Target, a DUF5615 domain-containing protein from Cytophagia: MKLLLDENVDVRFKFRFENTIHEVFTVRDMEWNGIKNGKLLQLAAEKGFNAFLCVDKNLPYQQNLTTLALPVIVLNVHRNVLPSLKQLLPDLLVLLNQTLKNQVYIVG

Starting antibody Fv: VH: EVQLVESGGGLVKPGGSLKLSCAASGFTSDISLQSWVRQTPEKRLEWVAMIYAVGGSTYYPDSVKGRFTISRDNAKNTLYLQMSSLRSEDTAMYYCARRDLRTNREYWGQGTLVTVSS VL: DIQMTQSPASQSASLGESVTITCLASQTINYIDAWYQQKPGKSPQLLIYADDLLQDGVPSRFSGSGSGTKFSFKISSLQAEDFVSYYCQQDKNNLWTFGGGTKLEIK

Backbone model:
Amino acid sequence: MKLLLDENVDVRFKFRFENTIHEVFTVRDMEWNGIKNGKLLQLAAEKGFNAFLCVDKNLPYQQNLTTLALPVIVLNVHRNVLPSLKQLLPDLLVLLNQTLKNQVYIVG
Amino acid sequence: EVQLVESGGGLVKPGGSLKLSCAASGFTSDISLQSWVRQTPEKRLEWVAMIYAVGGSTYYPDSVKGRFTISRDNAKNTLYLQMSSLRSEDTAMYYCARRDLRTNREYWGQGTLVTVSS
Amino acid sequence: DIQMTQSPASQSASLGESVTITCLASQTINYIDAWYQQKPGKSPQLLIYADDLLQDGVPSRFSGSGSGTKFSFKISSLQAEDFVSYYCQQDKNNLWTFGGGTKLEIK
């Protein structure tokens, strides 16, 4: 899958997908900093992204959930730090092997 | 087989202008961050310009903002640095660099020398 | 602007020893973007990125660590080719800054 990481996800998490089939880019990599979340998801879908990964549990509810442009995956961590994100990776990879609907998924 | 080759360096008087080129070959992806980094005679490394190849956003440090312009010609796979209002402190070896944003592999050219002197 | 204070500026060491180079950021950064090696007359080459990830082909005797404002680069079991210059670099907010460099010299 082609995955987009939200700005608030530790960029080093991107590199934990090395040796997987997934291609991972950050919002900064795409130069989409500061774009509103609704527009961001639309741009990501247009550019061929398959899912958006974030740590902000409120971000999906700032959107109209009936019109999500692509799957949104919330990385549910107690602390937004790399060790906590790494612990979610096995469950995240299982989720990413499924066909995803344009809805909110929670890992963790 | 990946190669970056800088050209266009030389001697220029203070207040003058110069355009550097960086020809790229052997790259399989254009999702990249492309930059110019200079090394002063004192061996300090200083970043002077950056461009994202996909969206074309540019970034500059305050020391060169308004005087230097980074640009690309995608058809020629060439990166440029237009320098104007040159000062003696701009004397340096100028390197182009390219980071593949998918893999984080990074490539540098051999550099081109710019000397700003009366 | 984020300044990177790299120390030491120079270091003498013998073959087989280990050395540690430190970069101190003037404000908190999440990670250090890169550690570069530069041989005389050559361009910089990326050794380590994103704190501790080795670039392809870089020997495991090179390592990186750190957090917050203090970041370290270590070479274990020094080899003759390692006695060159090293630089750290941070990239927060798309504004790159480099450390002042460390020249490693054979004793």

Binder residues carry the prefix HC (heavy chain) or LC (light chain), and residues without one belong to the target. Numbering is sequential along each chain. All structures and effects on binding described here were computed by a prediction model, and none was measured at the bench.

The site combined exposed hydrophobic side chains (Val11, Phe15 and Phe25) with several charged ones. In the starting design, CDR-H2 hydrogen-bonded to Glu31, while CDR-H3 reached Lys14, Phe15, Glu23, Phe25 and Asp29. The light chain lay against Val11 and Phe15 and formed salt bridges with Arg12 and Arg28. Each trial was made on the best design so far, called the template, and compared with it.

## Trial 1: HC 55 and LC 32

HC Gly55 to Leu and LC Ile32 to Tyr strengthened predicted binding. The leucine kept the backbone hydrogen bond to Glu31 and added packing against it, while the tyrosine reached Val11 and Arg28 from a position that had made no steady contact. HC Val54 also engaged Met30 and Glu31. The added contact probably outweighed the losses, which included the salt bridge from LC Asp51 to Arg12. Both substitutions were carried forward.

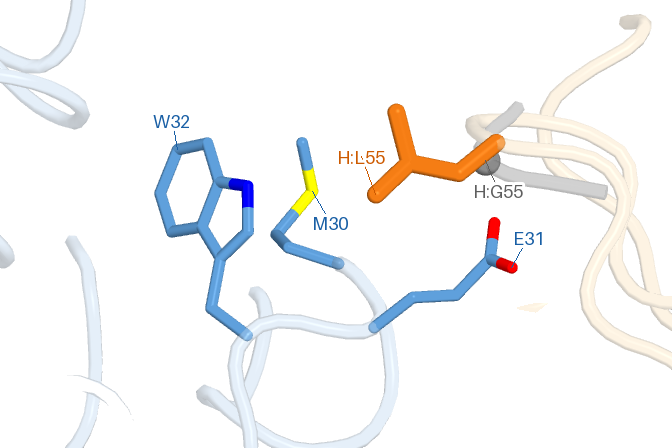
HC Gly55 to Leu beside Met30, Glu31 and Trp32, with the old residue in gray, the new in orange and the target's residues in blue. These views use one predicted model apiece and draw its polar contacts as dashes; a bond that most other predictions lack is treated as absent in the text.

## Trial 2: HC 102, LC 49 and LC 52

With HC Arg102 to Glu, LC Tyr49 to Ser and LC Asp52 to Leu, the modelled interaction became far weaker, and no reliable pose emerged. The arginine had paired with Glu23, so an acid there would be expected to repel it. The serine also removed a ring that had rested on Phe15. Either could have mattered more than losing LC Asp52, which only grazed Arg12.

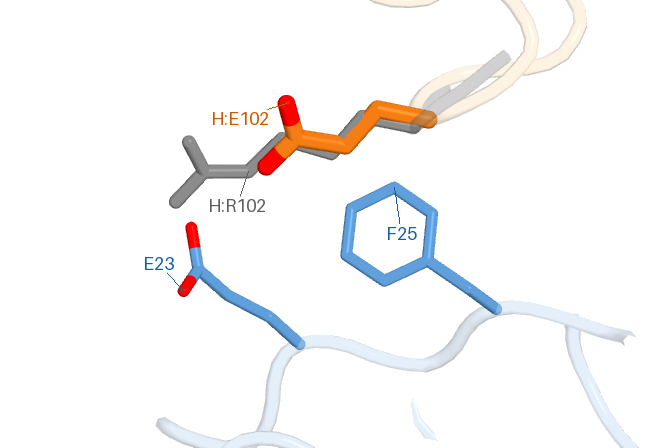
HC Arg102 to Glu, with Glu23 and Phe25.

## Trial 3: HC 55 and LC 50

HC Leu55 to Glu and LC Ala50 to Gly made predicted binding much weaker. The complex could not be modelled with confidence, but the old contacts suggested two costs: a negative charge beside Glu31, and the loss of the methyl group that had touched Phe15.

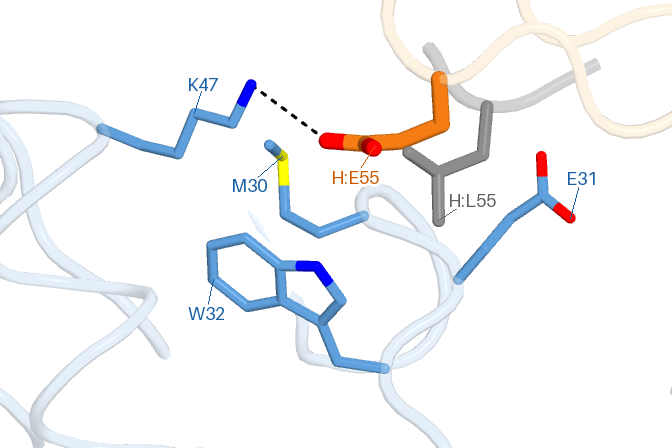
HC Leu55 to Glu near Met30, Glu31, Trp32 and Lys47.

## Trial 4: HC 52 and HC 55

Predicted binding was weaker after HC Tyr52 to Phe and HC Leu55 to Gly. Phenylalanine still lay against Glu31 but lacked the hydroxyl that had bonded to Arg28. The glycine hardly met Glu31, and the backbone hydrogen bonds to that residue from HC 54 through HC 57 disappeared. New contacts from HC Tyr59 to Glu31 and HC Leu101 to Phe25 apparently did not compensate.

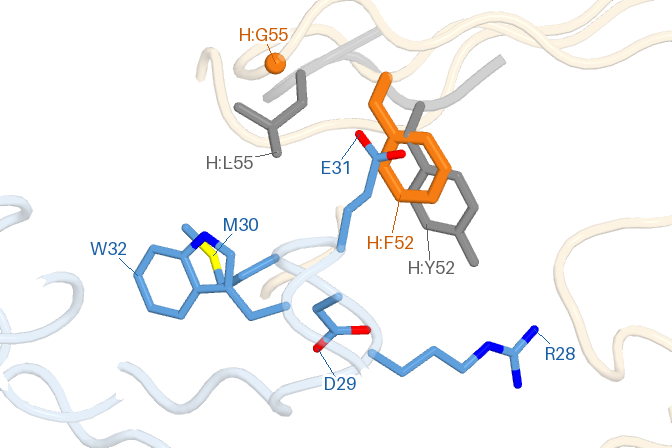
HC Tyr52 to Phe and HC Leu55 to Gly beside the target segment from Arg28 to Trp32.

## Trial 5: HC 57 and LC 91

HC Ser57 to Asn with LC Asp91 to Tyr weakened the modelled interaction and left the pose uncertain. The serine had hydrogen-bonded to Glu31, and the aspartate had held Arg28 through a salt bridge and a backbone hydrogen bond. A bulky, neutral tyrosine could not supply that charge pairing, which was a plausible cause.

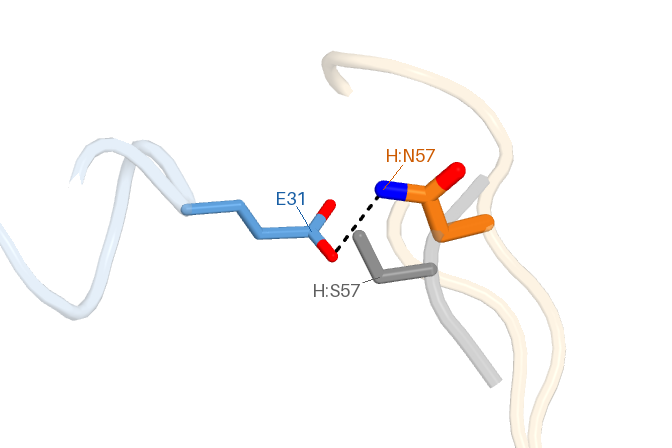
HC Ser57 to Asn next to Glu31.

## Trial 6: LC 50 and LC 52

LC Ala50 to Gln and LC Asp52 to Gln gave far weaker predicted binding. With no dependable pose, the explanation remained tentative. Glutamine may have been too large for the space alanine occupied against Phe15, and the second substitution removed a negative charge near Arg12.

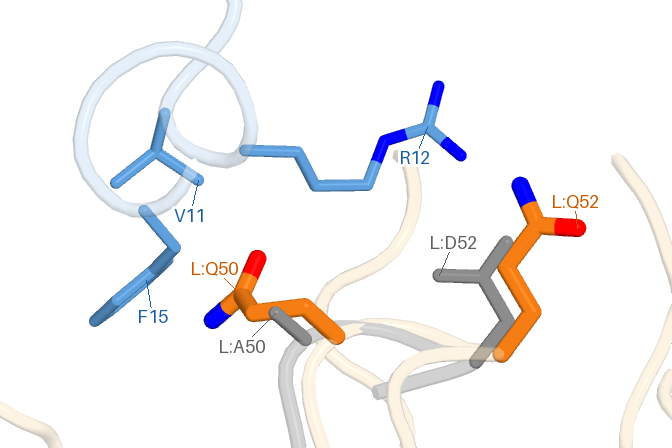
LC Ala50 to Gln and LC Asp52 to Gln, with Val11, Arg12 and Phe15.

## Trial 7: HC 55 and HC 102

The modelled interaction got weaker with HC Leu55 to Lys and HC Arg102 to Leu. The lysine kept its position's contacts with Glu31 and added a hydrogen bond to that residue's backbone, although HC Val54 lost its bond to Glu31. HC Leu102 preserved the packing against Glu23 and Phe25 but gave up the salt bridge, suggesting that this position benefited from charge as well as bulk.

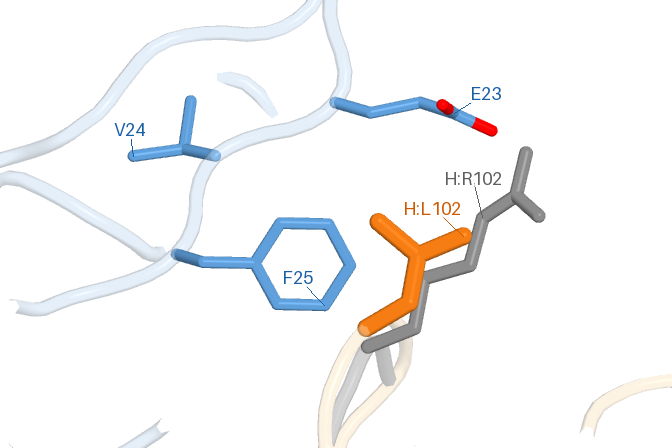
HC Arg102 to Leu beside Glu23, Val24 and Phe25.

## Trial 8: HC 33 and LC 53

HC Leu33 to Thr and LC Leu53 to Asn made the modelled interaction stronger. The asparagine stayed against Phe15 and added a hydrogen bond to Arg16, which a leucine side chain cannot make. Around it, LC Asp52 paired with Arg16, LC Asp51 regained its salt bridge to Arg12, and LC Tyr31 hydrogen-bonded to Arg12. This polar network was the likeliest source of the gain. Neither residue at HC 33 made steady contact, though an indirect effect remained possible. Both substitutions entered the template.

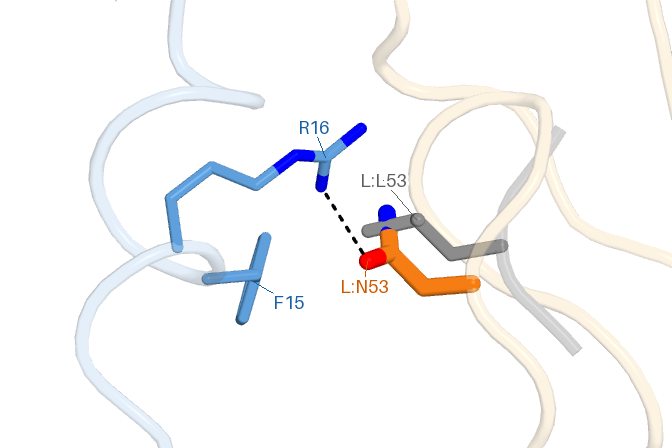
LC Leu53 to Asn, with Phe15 and Arg16.

## Trial 9: HC 55, HC 56 and HC 101

Together, HC Leu55 to Gly, HC Gly56 to Leu and HC Leu101 to Ala weakened predicted binding greatly. The binder could not be placed reliably. Two of the substitutions stripped side chains that had touched Glu31 and Asp29, while replacing HC Gly56 may have distorted the loop whose backbone held Glu31.

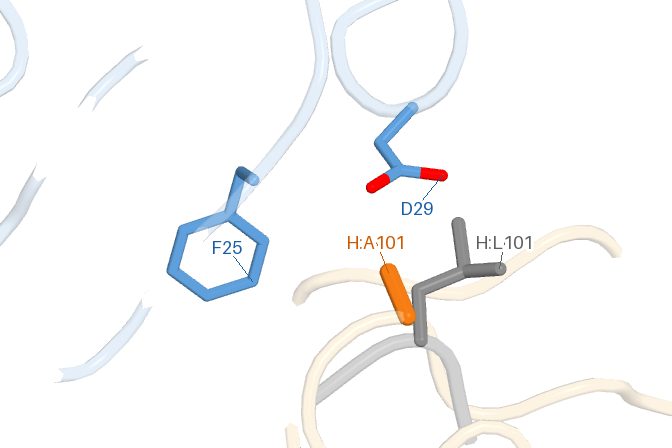
HC Leu101 to Ala near Phe25 and Asp29.

## Trial 10: HC 52, HC 57 and LC 52

HC Tyr52 to Asp, HC Ser57 to Thr and LC Asp52 to Glu left the modelled interaction far weaker, without a trustworthy pose. The tyrosine had bonded to Arg28 and lain against Asp29 and Glu31, so a short acid there probably cost packing and added repulsion. The other two substitutions retained the chemical groups that had engaged Glu31 and Arg16.

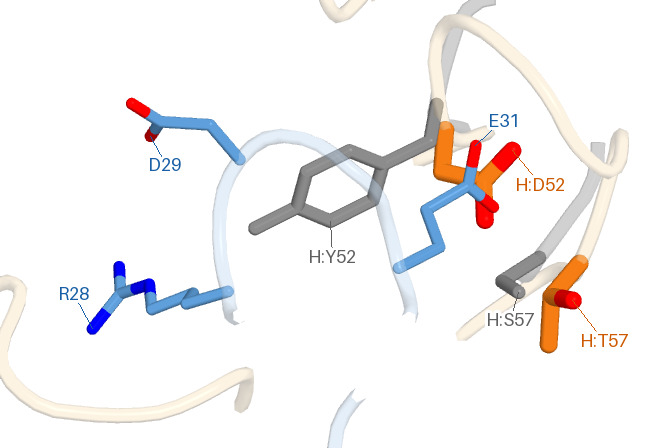
HC Tyr52 to Asp and HC Ser57 to Thr, overlaid on the template's pose, with Arg28, Asp29 and Glu31.

## Trial 11: HC 57 and HC 101

Predicted binding was essentially unchanged by HC Ser57 to Gly and HC Leu101 to His. Glycine kept only the backbone bond to Glu31. Histidine retained the contacts with Lys14 and Asp29, adding packing against Phe25 and a hydrogen bond to Asp29. These gains may have balanced the losses, which included the bonds from HC Tyr52 to Arg28 and HC Val54 to Glu31. The template stayed as it was.

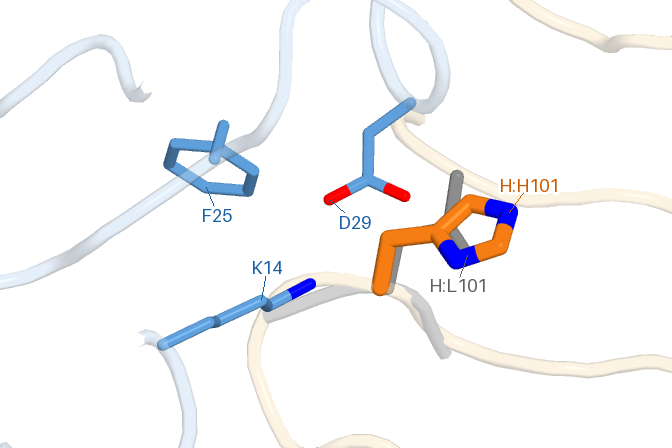
HC Leu101 to His among Lys14, Phe25 and Asp29.

## Trial 12: LC 50 and LC 93

LC Ala50 to Val and LC Asn93 to Glu weakened predicted binding. Valine touched Val11 and Arg12 as well as Phe15, while LC 93 only brushed Arg28 before and after. HC Tyr52 lost its bond to Arg28, but that had also happened in trial 11 without a net cost, so the contacts did not fully explain the result.

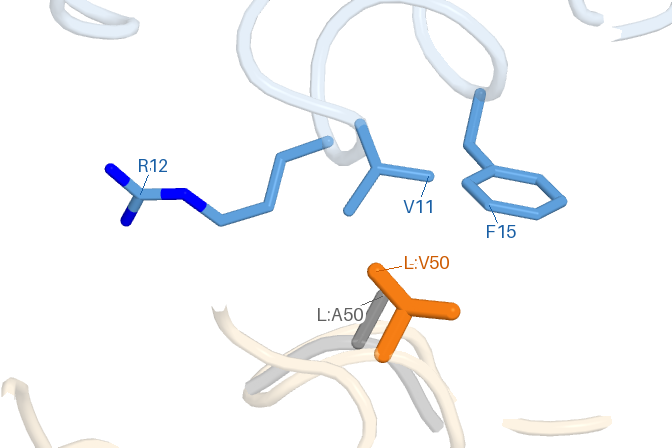
LC Ala50 to Val, with Val11, Arg12 and Phe15.

## Trial 13: LC 31 and LC 50

After LC Tyr31 to Arg and LC Ala50 to Val, the modelled interaction was weaker. The arginine replaced a hydrogen bond to Arg12 with a nearby positive charge, which was probably repulsive. Valine again reached Arg12, and HC Tyr52 again lost its bond to Arg28, hinting that extra bulk at LC 50 shifted the fit.

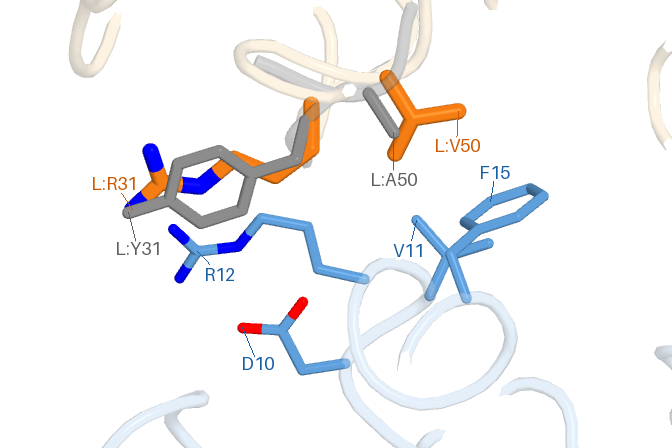
LC Tyr31 to Arg and LC Ala50 to Val beside Asp10, Val11, Arg12 and Phe15.

## Trial 14: HC 53, HC 102 and LC 52

HC Ala53 to Ser, HC Arg102 to Lys and LC Asp52 to Glu produced stronger predicted binding. The lysine kept the salt bridge to Glu23 and the packing against Phe25, the glutamate kept the bridge to Arg16, and HC 53 remained marginal to Glu31. The new side-chain lengths may have suited those pairs better, but the contacts showed no clear cause. All three were carried forward, and the tolerance of LC Glu52 pointed to the heavy-chain substitutions as the likelier problem in trial 10.

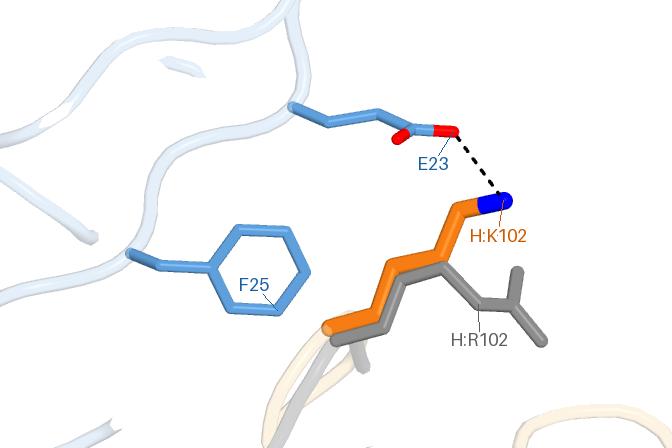
HC Arg102 to Lys, with Glu23 and Phe25.

## Trial 15: HC 57 and LC 96

With HC Ser57 to Asn and LC Trp96 to Ile, the modelled interaction stayed about the same, and neither substitution was kept. Asparagine preserved the hydrogen bonding to Glu31 and added some packing, while LC 96 made no steady contact in either form. This made LC Asp91 to Tyr the more probable cause of the decline in trial 5, although the templates differed.

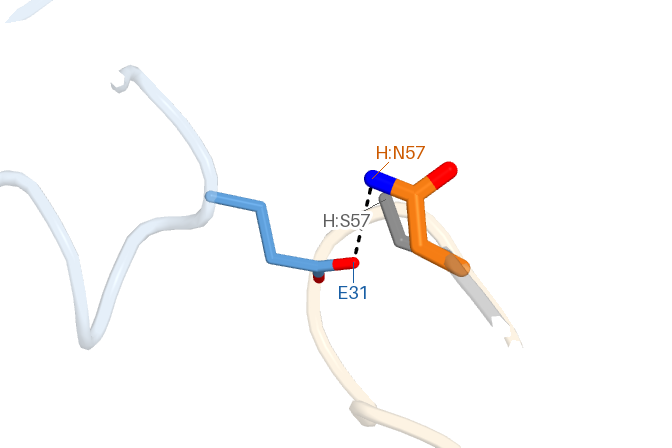
HC Ser57 to Asn beside Glu31.

## Trial 16: HC 103, LC 31 and LC 94

HC Thr103 to Asp, LC Tyr31 to Met and LC Asn94 to Ser led to weaker predicted binding. Methionine still lay against Arg12 but lost the tyrosine's hydrogen bond to it and its contact with Asp10. The shorter serine no longer bonded to Arg28. These losses probably mattered more than HC 103 giving up a faint contact with Glu18.

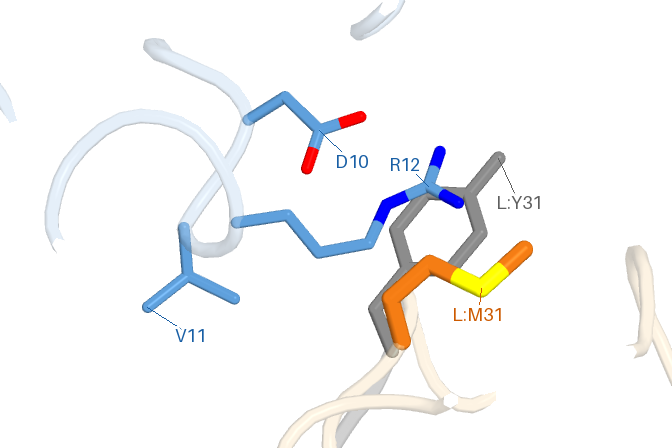
LC Tyr31 to Met near Asp10, Val11 and Arg12.

## The resulting design and what the target wants

The best design came from trial 14: VH: EVQLVESGGGLVKPGGSLKLSCAASGFTSDISTQSWVRQTPEKRLEWVAMIYSVLGSTYYPDSVKGRFTISRDNAKNTLYLQMSSLRSEDTAMYYCARRDLKTNREYWGQGTLVTVSS VL: DIQMTQSPASQSASLGESVTITCLASQTINYYDAWYQQKPGKSPQLLIYADENLQDGVPSRFSGSGSGTKFSFKISSLQAEDFVSYYCQQDKNNLWTFGGGTKLEIK

It carried HC Thr33, HC Ser53, HC Leu55, HC Lys102, LC Tyr32, LC Glu52 and LC Asn53. Its predicted binding was far stronger than that of the starting design, and its interface was modelled with confidence.

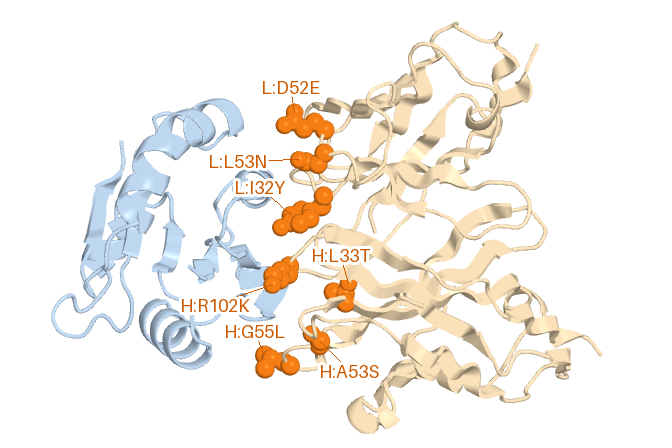
The whole final complex, with the target in pale blue, the binder in pale orange and the side chains that differ from the start as orange spheres.

Because every trial combined substitutions, preferences at single positions were inferred. The predictions favored complementary charges: a long, basic side chain at HC 102 for Glu23, and acids at LC 51, LC 52 and LC 91 for Arg12, Arg16 and Arg28, respectively. They also favored hydrogen-bond partners for those arginines, supplied by LC Tyr31, LC Asn53, LC Asn94 and HC Tyr52.

At Glu31, they favored an intact set of CDR-H2 backbone bonds, with leucine at HC 55 and glycine at HC 56. HC 57 accepted serine, glycine or asparagine, and HC 101 accepted leucine or histidine against Phe25 and Asp29. The preferred packing placed LC Tyr32 against Val11 and Arg28, and LC Tyr49 and a small LC Ala50 against Phe15.

The predictions argued against acids at HC 52, HC 55 or HC 102, a positive charge at LC 31, and replacing LC Ala50 with glycine, valine or glutamine. They also disfavored designs that kept the packing at HC 52, HC 102 or LC 31 but removed the polar group.